# Mutations at the interface of an antibody Fv with Hfq

The starting design was an antibody Fv seated against the strands and adjoining loops of Hfq, a bacterial RNA-binding protein. All structures and binding outcomes described here came from computation, not experiment.

Target: MPFKLQETFLNTARKQRIRVSIYLVNGIRLQGRIRSFDTYTILLDDGRNQTLVFKHAITTIIPSERIEFKFLGGGEEQQGAEAGTQTAEGEIDPNAL

Starting design: VH: EVKLVESGGGLVKPGGSLKLSCAASGFSFSLYEMSWIRQTPEKRLEWVATIEGLTGSTYYPDSVKGRFTISKDNARNTLYLQMSSLRSGDTALYYCTRANYQRGGLDVWGQGTTVTVSS VL: DVLMTQTPLSLPVSLGDQASISCRSSQSLLYGNDINLLEWYLQKPGQSPKLLIYKASNRASGVPDRFSGSGSGTDFTLKISRVEAEDLGVYYCFQDWFGRLTFGSGTKLEIK

Backbone model:
Amino acid sequence: MPFKLQETFLNTARKQRIRVSIYLVNGIRLQGRIRSFDTYTILLDDGRNQTLVFKHAITTIIPSERIEFKFLGGGEEQQGAEAGTQTAEGEIDPNAL
Amino acid sequence: EVKLVESGGGLVKPGGSLKLSCAASGFSFSLYEMSWIRQTPEKRLEWVATIEGLTGSTYYPDSVKGRFTISKDNARNTLYLQMSSLRSGDTALYYCTRANYQRGGLDVWGQGTTVTVSS
Amino acid sequence: DVLMTQTPLSLPVSLGDQASISCRSSQSLLYGNDINLLEWYLQKPGQSPKLLIYKASNRASGVPDRFSGSGSGTDFTLKISRVEAEDLGVYYCFQDWFGRLTFGSGTKLEIK
């Protein structure tokens, strides 16, 4: 279901401890791992600092590694995970710092 | 007007140390990601160090990791690069840059300060 | 790290000519379906580099429309439809994938 795309993306990146870049509307970029999130916010953790980021301030989230929605929606792969999901797997991930 | 002005370059011997400064004005200095980029005598551009504005987290390529330290002083609107264990390969024009990701990345560059590592 | 290869290294032109500069990356810079994380910079003689193109094809503020960027994935092109004297200098392609910045070797645009 495309209704859960944002939640599936964020939860997949969180569970797999995938490093992300979060781009804000004011031109600022933050990097780290998603520690948790709710309807309105994302808690980003870079190992030294935690930053609570409000979703309405975000333009783009880019994961450091391809996110495989089909695998992460394993129990729903035949139904929800394929239909209308947005994927980050169009590109080769850059090397991690 | 947004400005970046580098200083502190000079001639040093191999193994020496040098601290570069970058004076910033015209923007909310503490918010923006900033980087040092160097230009070699062969005119190649090489990334040296980055500091995130809000978090202060720092990043380096392997070629300088452990030898160079980026830091900043928000009260003085000044970015620093502490360089140690300098080699001839570190000879370059060092630029201070600001990132603004609304429309690309490195939207402001200083004029650069020259570091020459020679015996 | 992502290796950025530019060709040619030197491009002599006459004023009014079309110019074309190529950049290849060792890894795809395409995020999602249509966002290419590739930038072009121009360094005019005696000046600092300045942003021309971001996201492969978007002109930065104040950049004339004779400049155009194209390409996707690993292969990118910068074109200048009619070269003017103020276009002379060194052109660099650039990527910033997860904060690991790399530049192409540069292409010097000069009068033949």

Numbering is sequential along each chain. HC and LC mark the binder's heavy and light chains, and unprefixed residues belong to Hfq.

HC E33 and LC D96 formed salt bridges with R29, against which HC Y101 also packed. LC F98 lay across R19–S21 and I62–S64, with LC Y31 alongside on I62 and P63. The second HC loop reached L30, D46 and N49.

## Trial 1: LC Q27V/W97I

LC Q27V/W97I scored level with the start, which remained the working design. LC position 27 made no lasting contact with either side chain. LC I97 only grazed the strands around S21 and Y23, and LC Y31 lost its hydrogen bond to the I61 backbone.

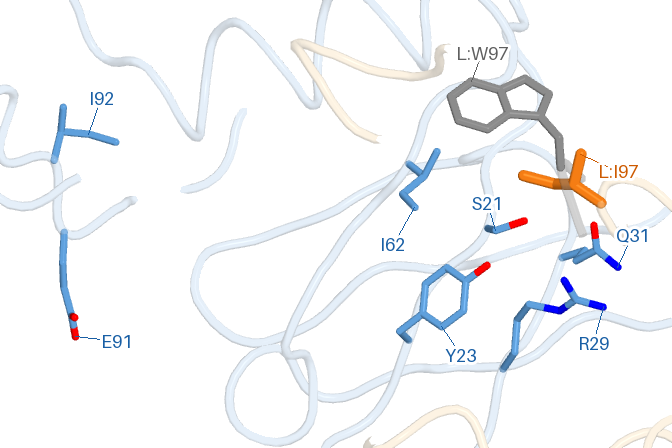
LC W97I near S21, Y23, R29, Q31 and I62, with the old side chain gray, the new one orange and target residues blue. Here and below, any dashes link polar atoms that lie close in one sampled model; the discussion ignores those that don't recur across predictions.

## Trial 2: LC L29Y/R100S

LC L29Y/R100S left predicted affinity about unchanged and was not kept. LC position 29 stayed off the target. The pose shifted, and the short serine gave up the packing of LC R100 on L97, suggesting that this contact mattered little.

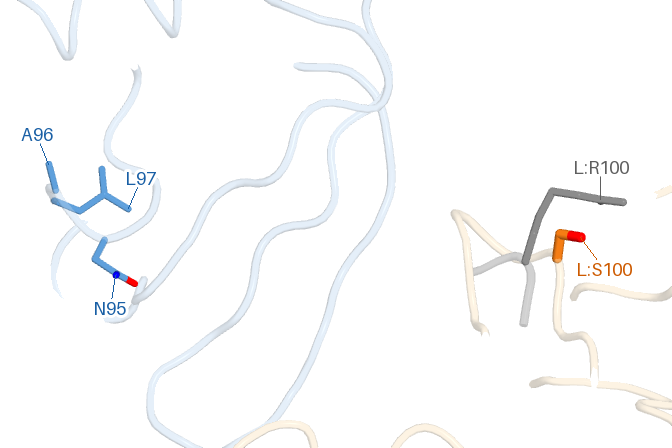
LC R100S beside N95, A96 and L97.

## Trial 3: HC E52Q and LC W97Y

HC E52Q with LC W97Y outperformed the start in silico and became the working design. HC E52 had sat near the likewise negative D46, so neutral glutamine plausibly relieved repulsion. LC Y97 hydrogen-bonded to the S64 backbone, where tryptophan had lacked a stable contact, and the shifted pose brought HC L54 onto I28. Either mutation could have supplied the gain.

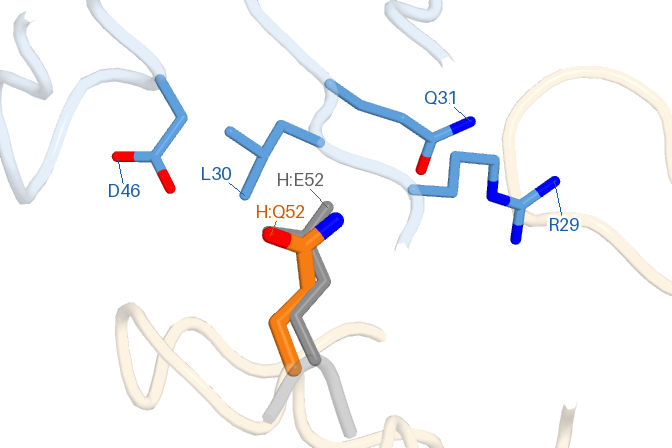
HC E52Q with R29, L30, Q31 and D46.

## Trial 4: LC D96E/R100V

Predicted affinity fell with LC D96E/R100V. The longer acid kept the R29 salt bridge, and neither residue at LC position 100 engaged Hfq. The pose moved and HC Y101 lost its packing on G27, but contacts at the mutated sites did not explain the decline.

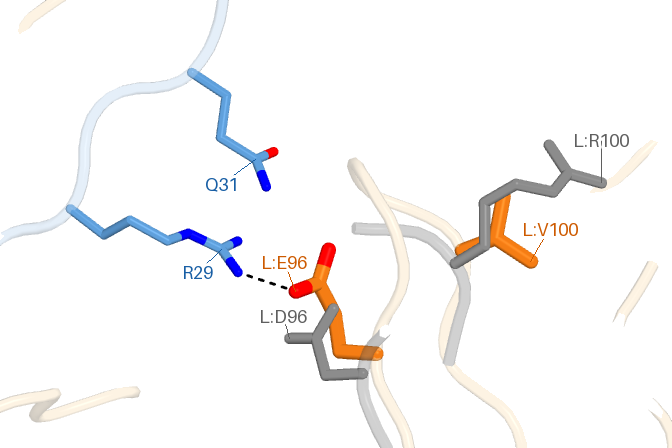
LC D96E/R100V with R29 and Q31.

## Trial 5: LC Y31I/F98H

The LC Y31I/F98H variant was less likely to bind, by the model. It could not be placed reliably, so its contacts were unknown. Both original rings had rested on I62, and a branched side chain and a smaller, polar ring may have covered that patch poorly.

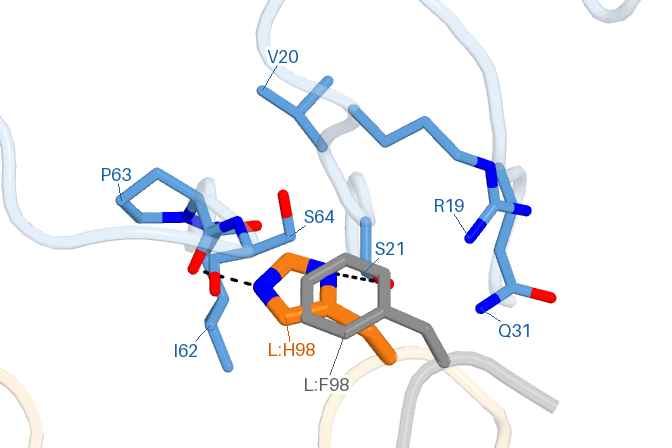
LC F98H with R19, V20, S21, I62, P63 and S64.

## Trial 6: HC T58I/Q102S and LC F98D

HC T58I/Q102S with LC F98D scored below the working design. LC D98 gained a salt bridge to R19 but surrendered most of phenylalanine's broad packing. HC I58 lacked the hydroxyl that had bonded to R48, and in the altered pose HC S102 bonded to the backbone of G27 instead of V25. The new charge pair apparently could not offset the losses.

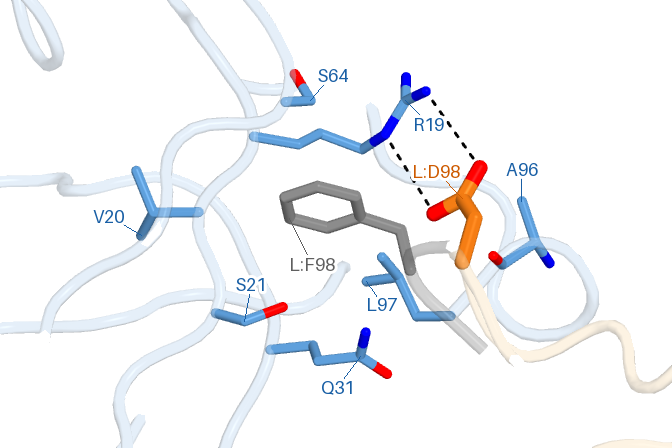
LC F98D near R19, V20, S21, Q31 and S64.

## Trial 7: HC T55V and LC Y31H

Together, HC T55V and LC Y31H were expected to hurt binding. Valine still lay against N49 and histidine against I62. Each mutation removed a hydroxyl, but the contacts offered no clear cause.

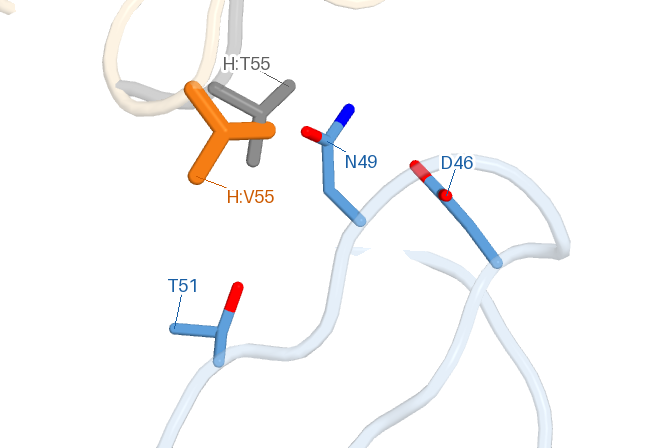
HC T55V with D46, N49 and T51, the old binder overlaid on the new pose.

## Trial 8: HC L54I and LC L37Y/D96E

Predicted affinity rose sharply with HC L54I and LC L37Y/D96E, and all three were carried forward. Their own contacts changed little: HC I54 stayed on I28, LC Y37 brushed I62, and LC E96 paired with R29.

The gain may have come from a shift in pose. This set HC L31 on I28 and HC S57 on R48 and let HC Y59 hydrogen-bond to D46, although some contacts with Y23, R48 and N49 were lost. LC D96E had also appeared in the unfavorable trial 4, so it could not be credited alone.

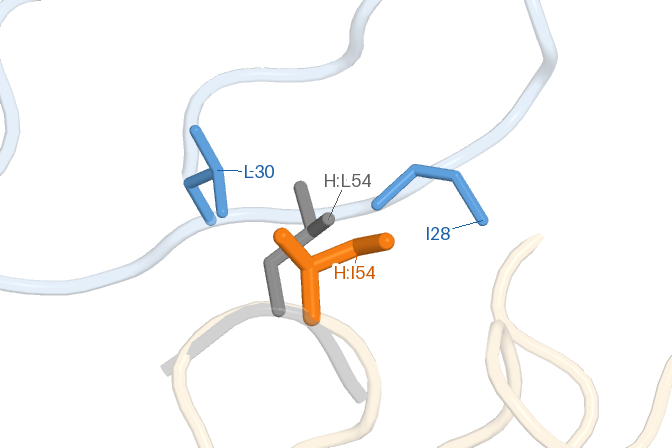
HC L54I beside I28 and L30.

## Trial 9: HC E33D and LC Y31S/F98L

HC E33D with LC Y31S/F98L underperformed severely in silico, and no dependable pose emerged. All three side chains became smaller, which could have strained the R29 salt bridge while stripping aromatic packing from R19, V20, I62 and S64.

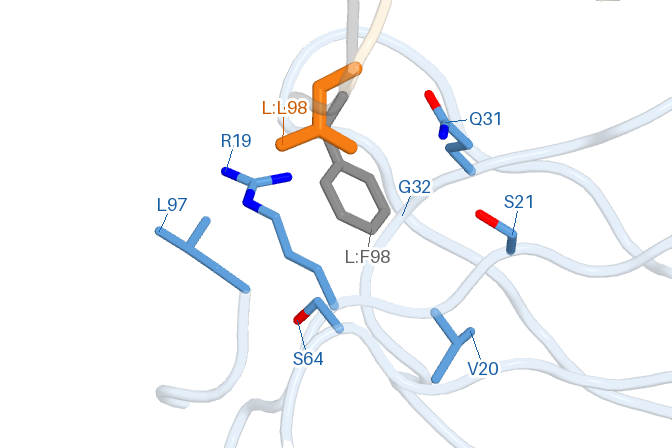
LC F98L with R19, V20, S21, Q31 and S64.

## Trial 10: HC E33K/Y59F

By the model, HC E33K/Y59F made binding less likely. Lysine put a positive charge beside R29, replacing a salt bridge with probable repulsion. Phenylalanine packed against D46 and R48 but, lacking the hydroxyl, lost tyrosine's hydrogen bonds to D46.

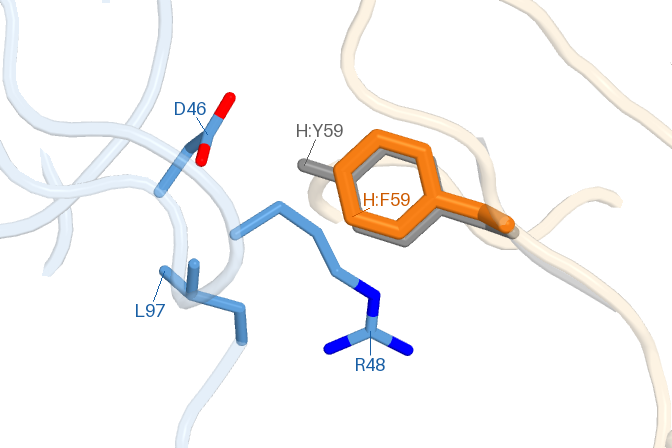
HC Y59F near D46, R48 and L97.

## Trial 11: HC L31I/D107E

HC L31I/D107E scored above the working design and replaced it. HC I31 rested on I28 as leucine had, perhaps with a better fit, while HC position 107 stayed out of steady contact. HC K65 also no longer sat close to the like-charged R48, though HC Y59 and LC Y31 lost some packing. The cause remained uncertain.

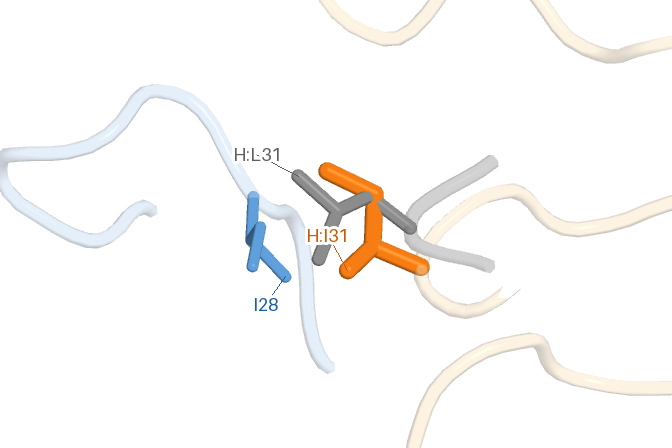
HC L31I beside I28.

## Trial 12: LC Y31F/G32L

With LC Y31F/G32L, predicted affinity fell steeply. LC G32 had shared a backbone hydrogen bond with P63, whereas leucine only packed against P63 and R66. The ring at LC position 31 moved from S64 to I62, LC N33 left I62, and HC hydrogen bonds to Y23 and the D46 backbone disappeared. Glycine may have allowed a loop shape that leucine could not adopt.

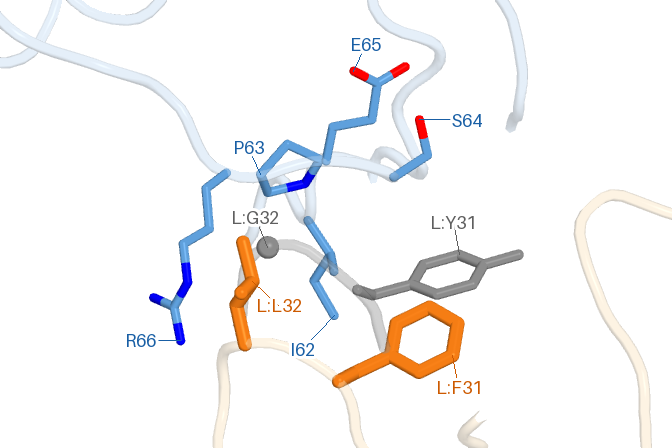
LC Y31F/G32L along I62, P63, S64, E65 and R66.

## Trial 13: HC Y59W and LC L37Y replaced by Y37W

HC Y59W with LC Y37W underperformed the working design in silico. HC W59 traded the hydrogen bonds to D46 for packing on D46 and R48, and HC K65 again approached R48. LC W37 merely skimmed Y23. As in trial 10, packing seemed a poor substitute for the tyrosine hydroxyl.

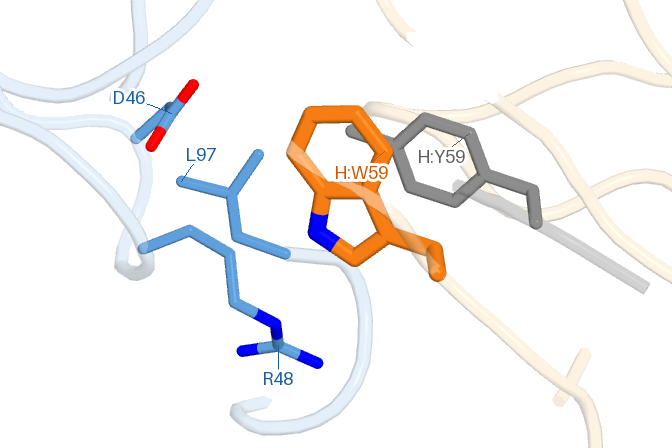
HC Y59W near D46, R48 and L97.

## Trial 14: LC N33S/F98E

LC N33S/F98E was expected to hurt binding greatly, and the variant had no well-defined placement. LC N33 had lain on I62, and LC F98 on R19, V20, Q31 and S64. An acid probably suited the latter, partly nonpolar surface poorly, despite the nearby arginine.

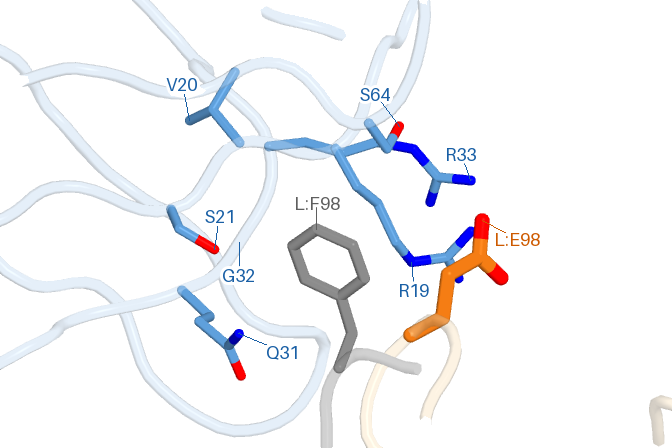
LC F98E overlaid on the earlier pose, with R19, V20, Q31 and S64.

## Trial 15: LC Y97F/F98Y

LC Y97F/F98Y scored far below the working design. The pair simply moved a hydroxyl between neighboring rings that had both touched R19, yet it yielded no reliable pose. The site around LC F98 may not have accommodated a hydroxyl, or LC Y97 may have needed its own.

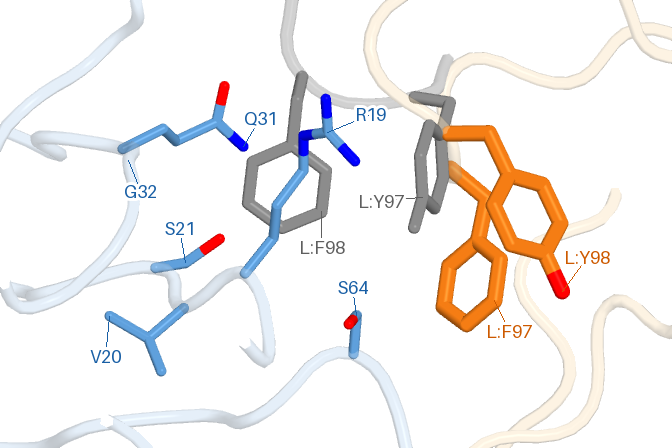
LC Y97F/F98Y overlaid on the earlier pose, with R19, V20, Q31 and S64.

## Trial 16: HC Y101F and LC F98S

HC Y101F with LC F98S was far less likely to bind, by the model, and its pose was uncertain. Serine was presumably too small to replace the LC F98 ring. Removing the hydroxyl from HC Y101, which had lain against I28 and R29, may also have contributed.

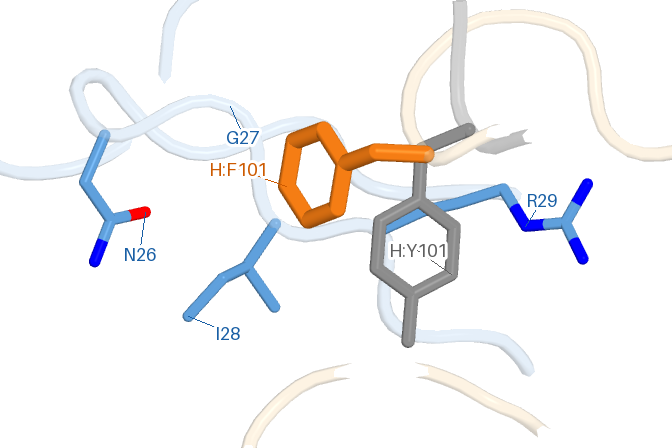
HC Y101F overlaid on the earlier pose, with N26, G27, I28 and R29.

## Trial 17: HC T55G/G104A and LC N33S

A large fall in predicted affinity followed HC T55G/G104A with LC N33S. HC T55 had only grazed D46, N49 and T51, and HC G104 had brushed R29. Adding and removing glycines may have altered the loops, and serine may have lost the packing on I62, but no trustworthy pose was available to tell.

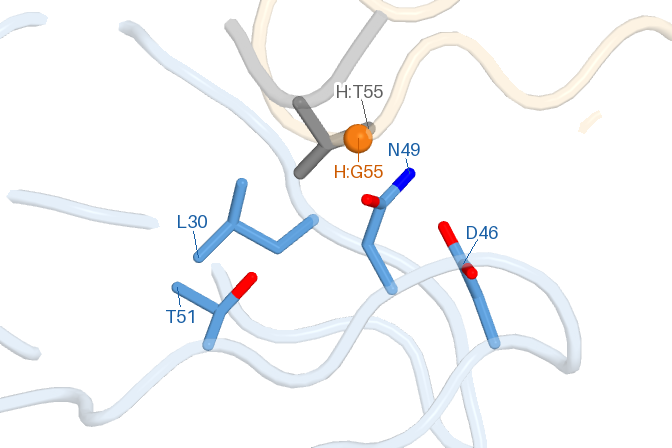
HC T55G near L30, D46, N49 and T51.

## The final design

The best design came from trial 11 and scored far above the start, with a confidently predicted interface. It carried HC L31I/E52Q/L54I/D107E and LC L37Y/D96E/W97Y.

Final design: VH: EVKLVESGGGLVKPGGSLKLSCAASGFSFSIYEMSWIRQTPEKRLEWVATIQGITGSTYYPDSVKGRFTISKDNARNTLYLQMSSLRSGDTALYYCTRANYQRGGLEVWGQGTTVTVSS VL: DVLMTQTPLSLPVSLGDQASISCRSSQSLLYGNDINYLEWYLQKPGQSPKLLIYKASNRASGVPDRFSGSGSGTDFTLKISRVEAEDLGVYYCFQEYFGRLTFGSGTKLEIK

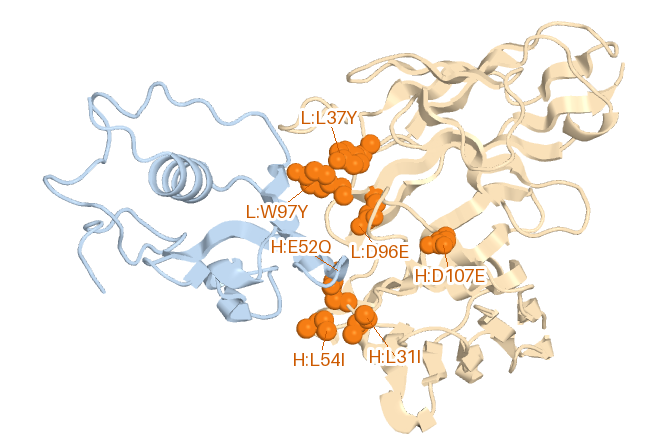
The final complex, with Hfq pale blue, the binder pale orange and side chains differing from the start as orange spheres.

## What Hfq wanted from a binder

The predictions favored acids at HC positions 33 and LC 96 around R29, with HC Y101 alongside and the branched hydrophobic HC I31 and HC I54 on I28. Near D46 and R48, they favored the hydroxyls of HC S57, HC T58 and HC Y59, and a neutral residue at HC position 52.

On the light chain, they favored LC Y97 on R19 and LC F98 across R19, V20, Q31 and S64. Every variant that replaced LC F98 or LC Y31 scored lower. Along I62–R66, the preferred loop combined packing by LC Y31 and LC N33, a backbone hydrogen bond from LC G32 and a salt bridge from LC D34.

Because mutations were always combined, these preferences are inferences. The predictions argued against like charges beside R29 or D46, loss of the hydroxyl facing D46, bulk at LC position 32, and smaller or more polar replacements for LC F98.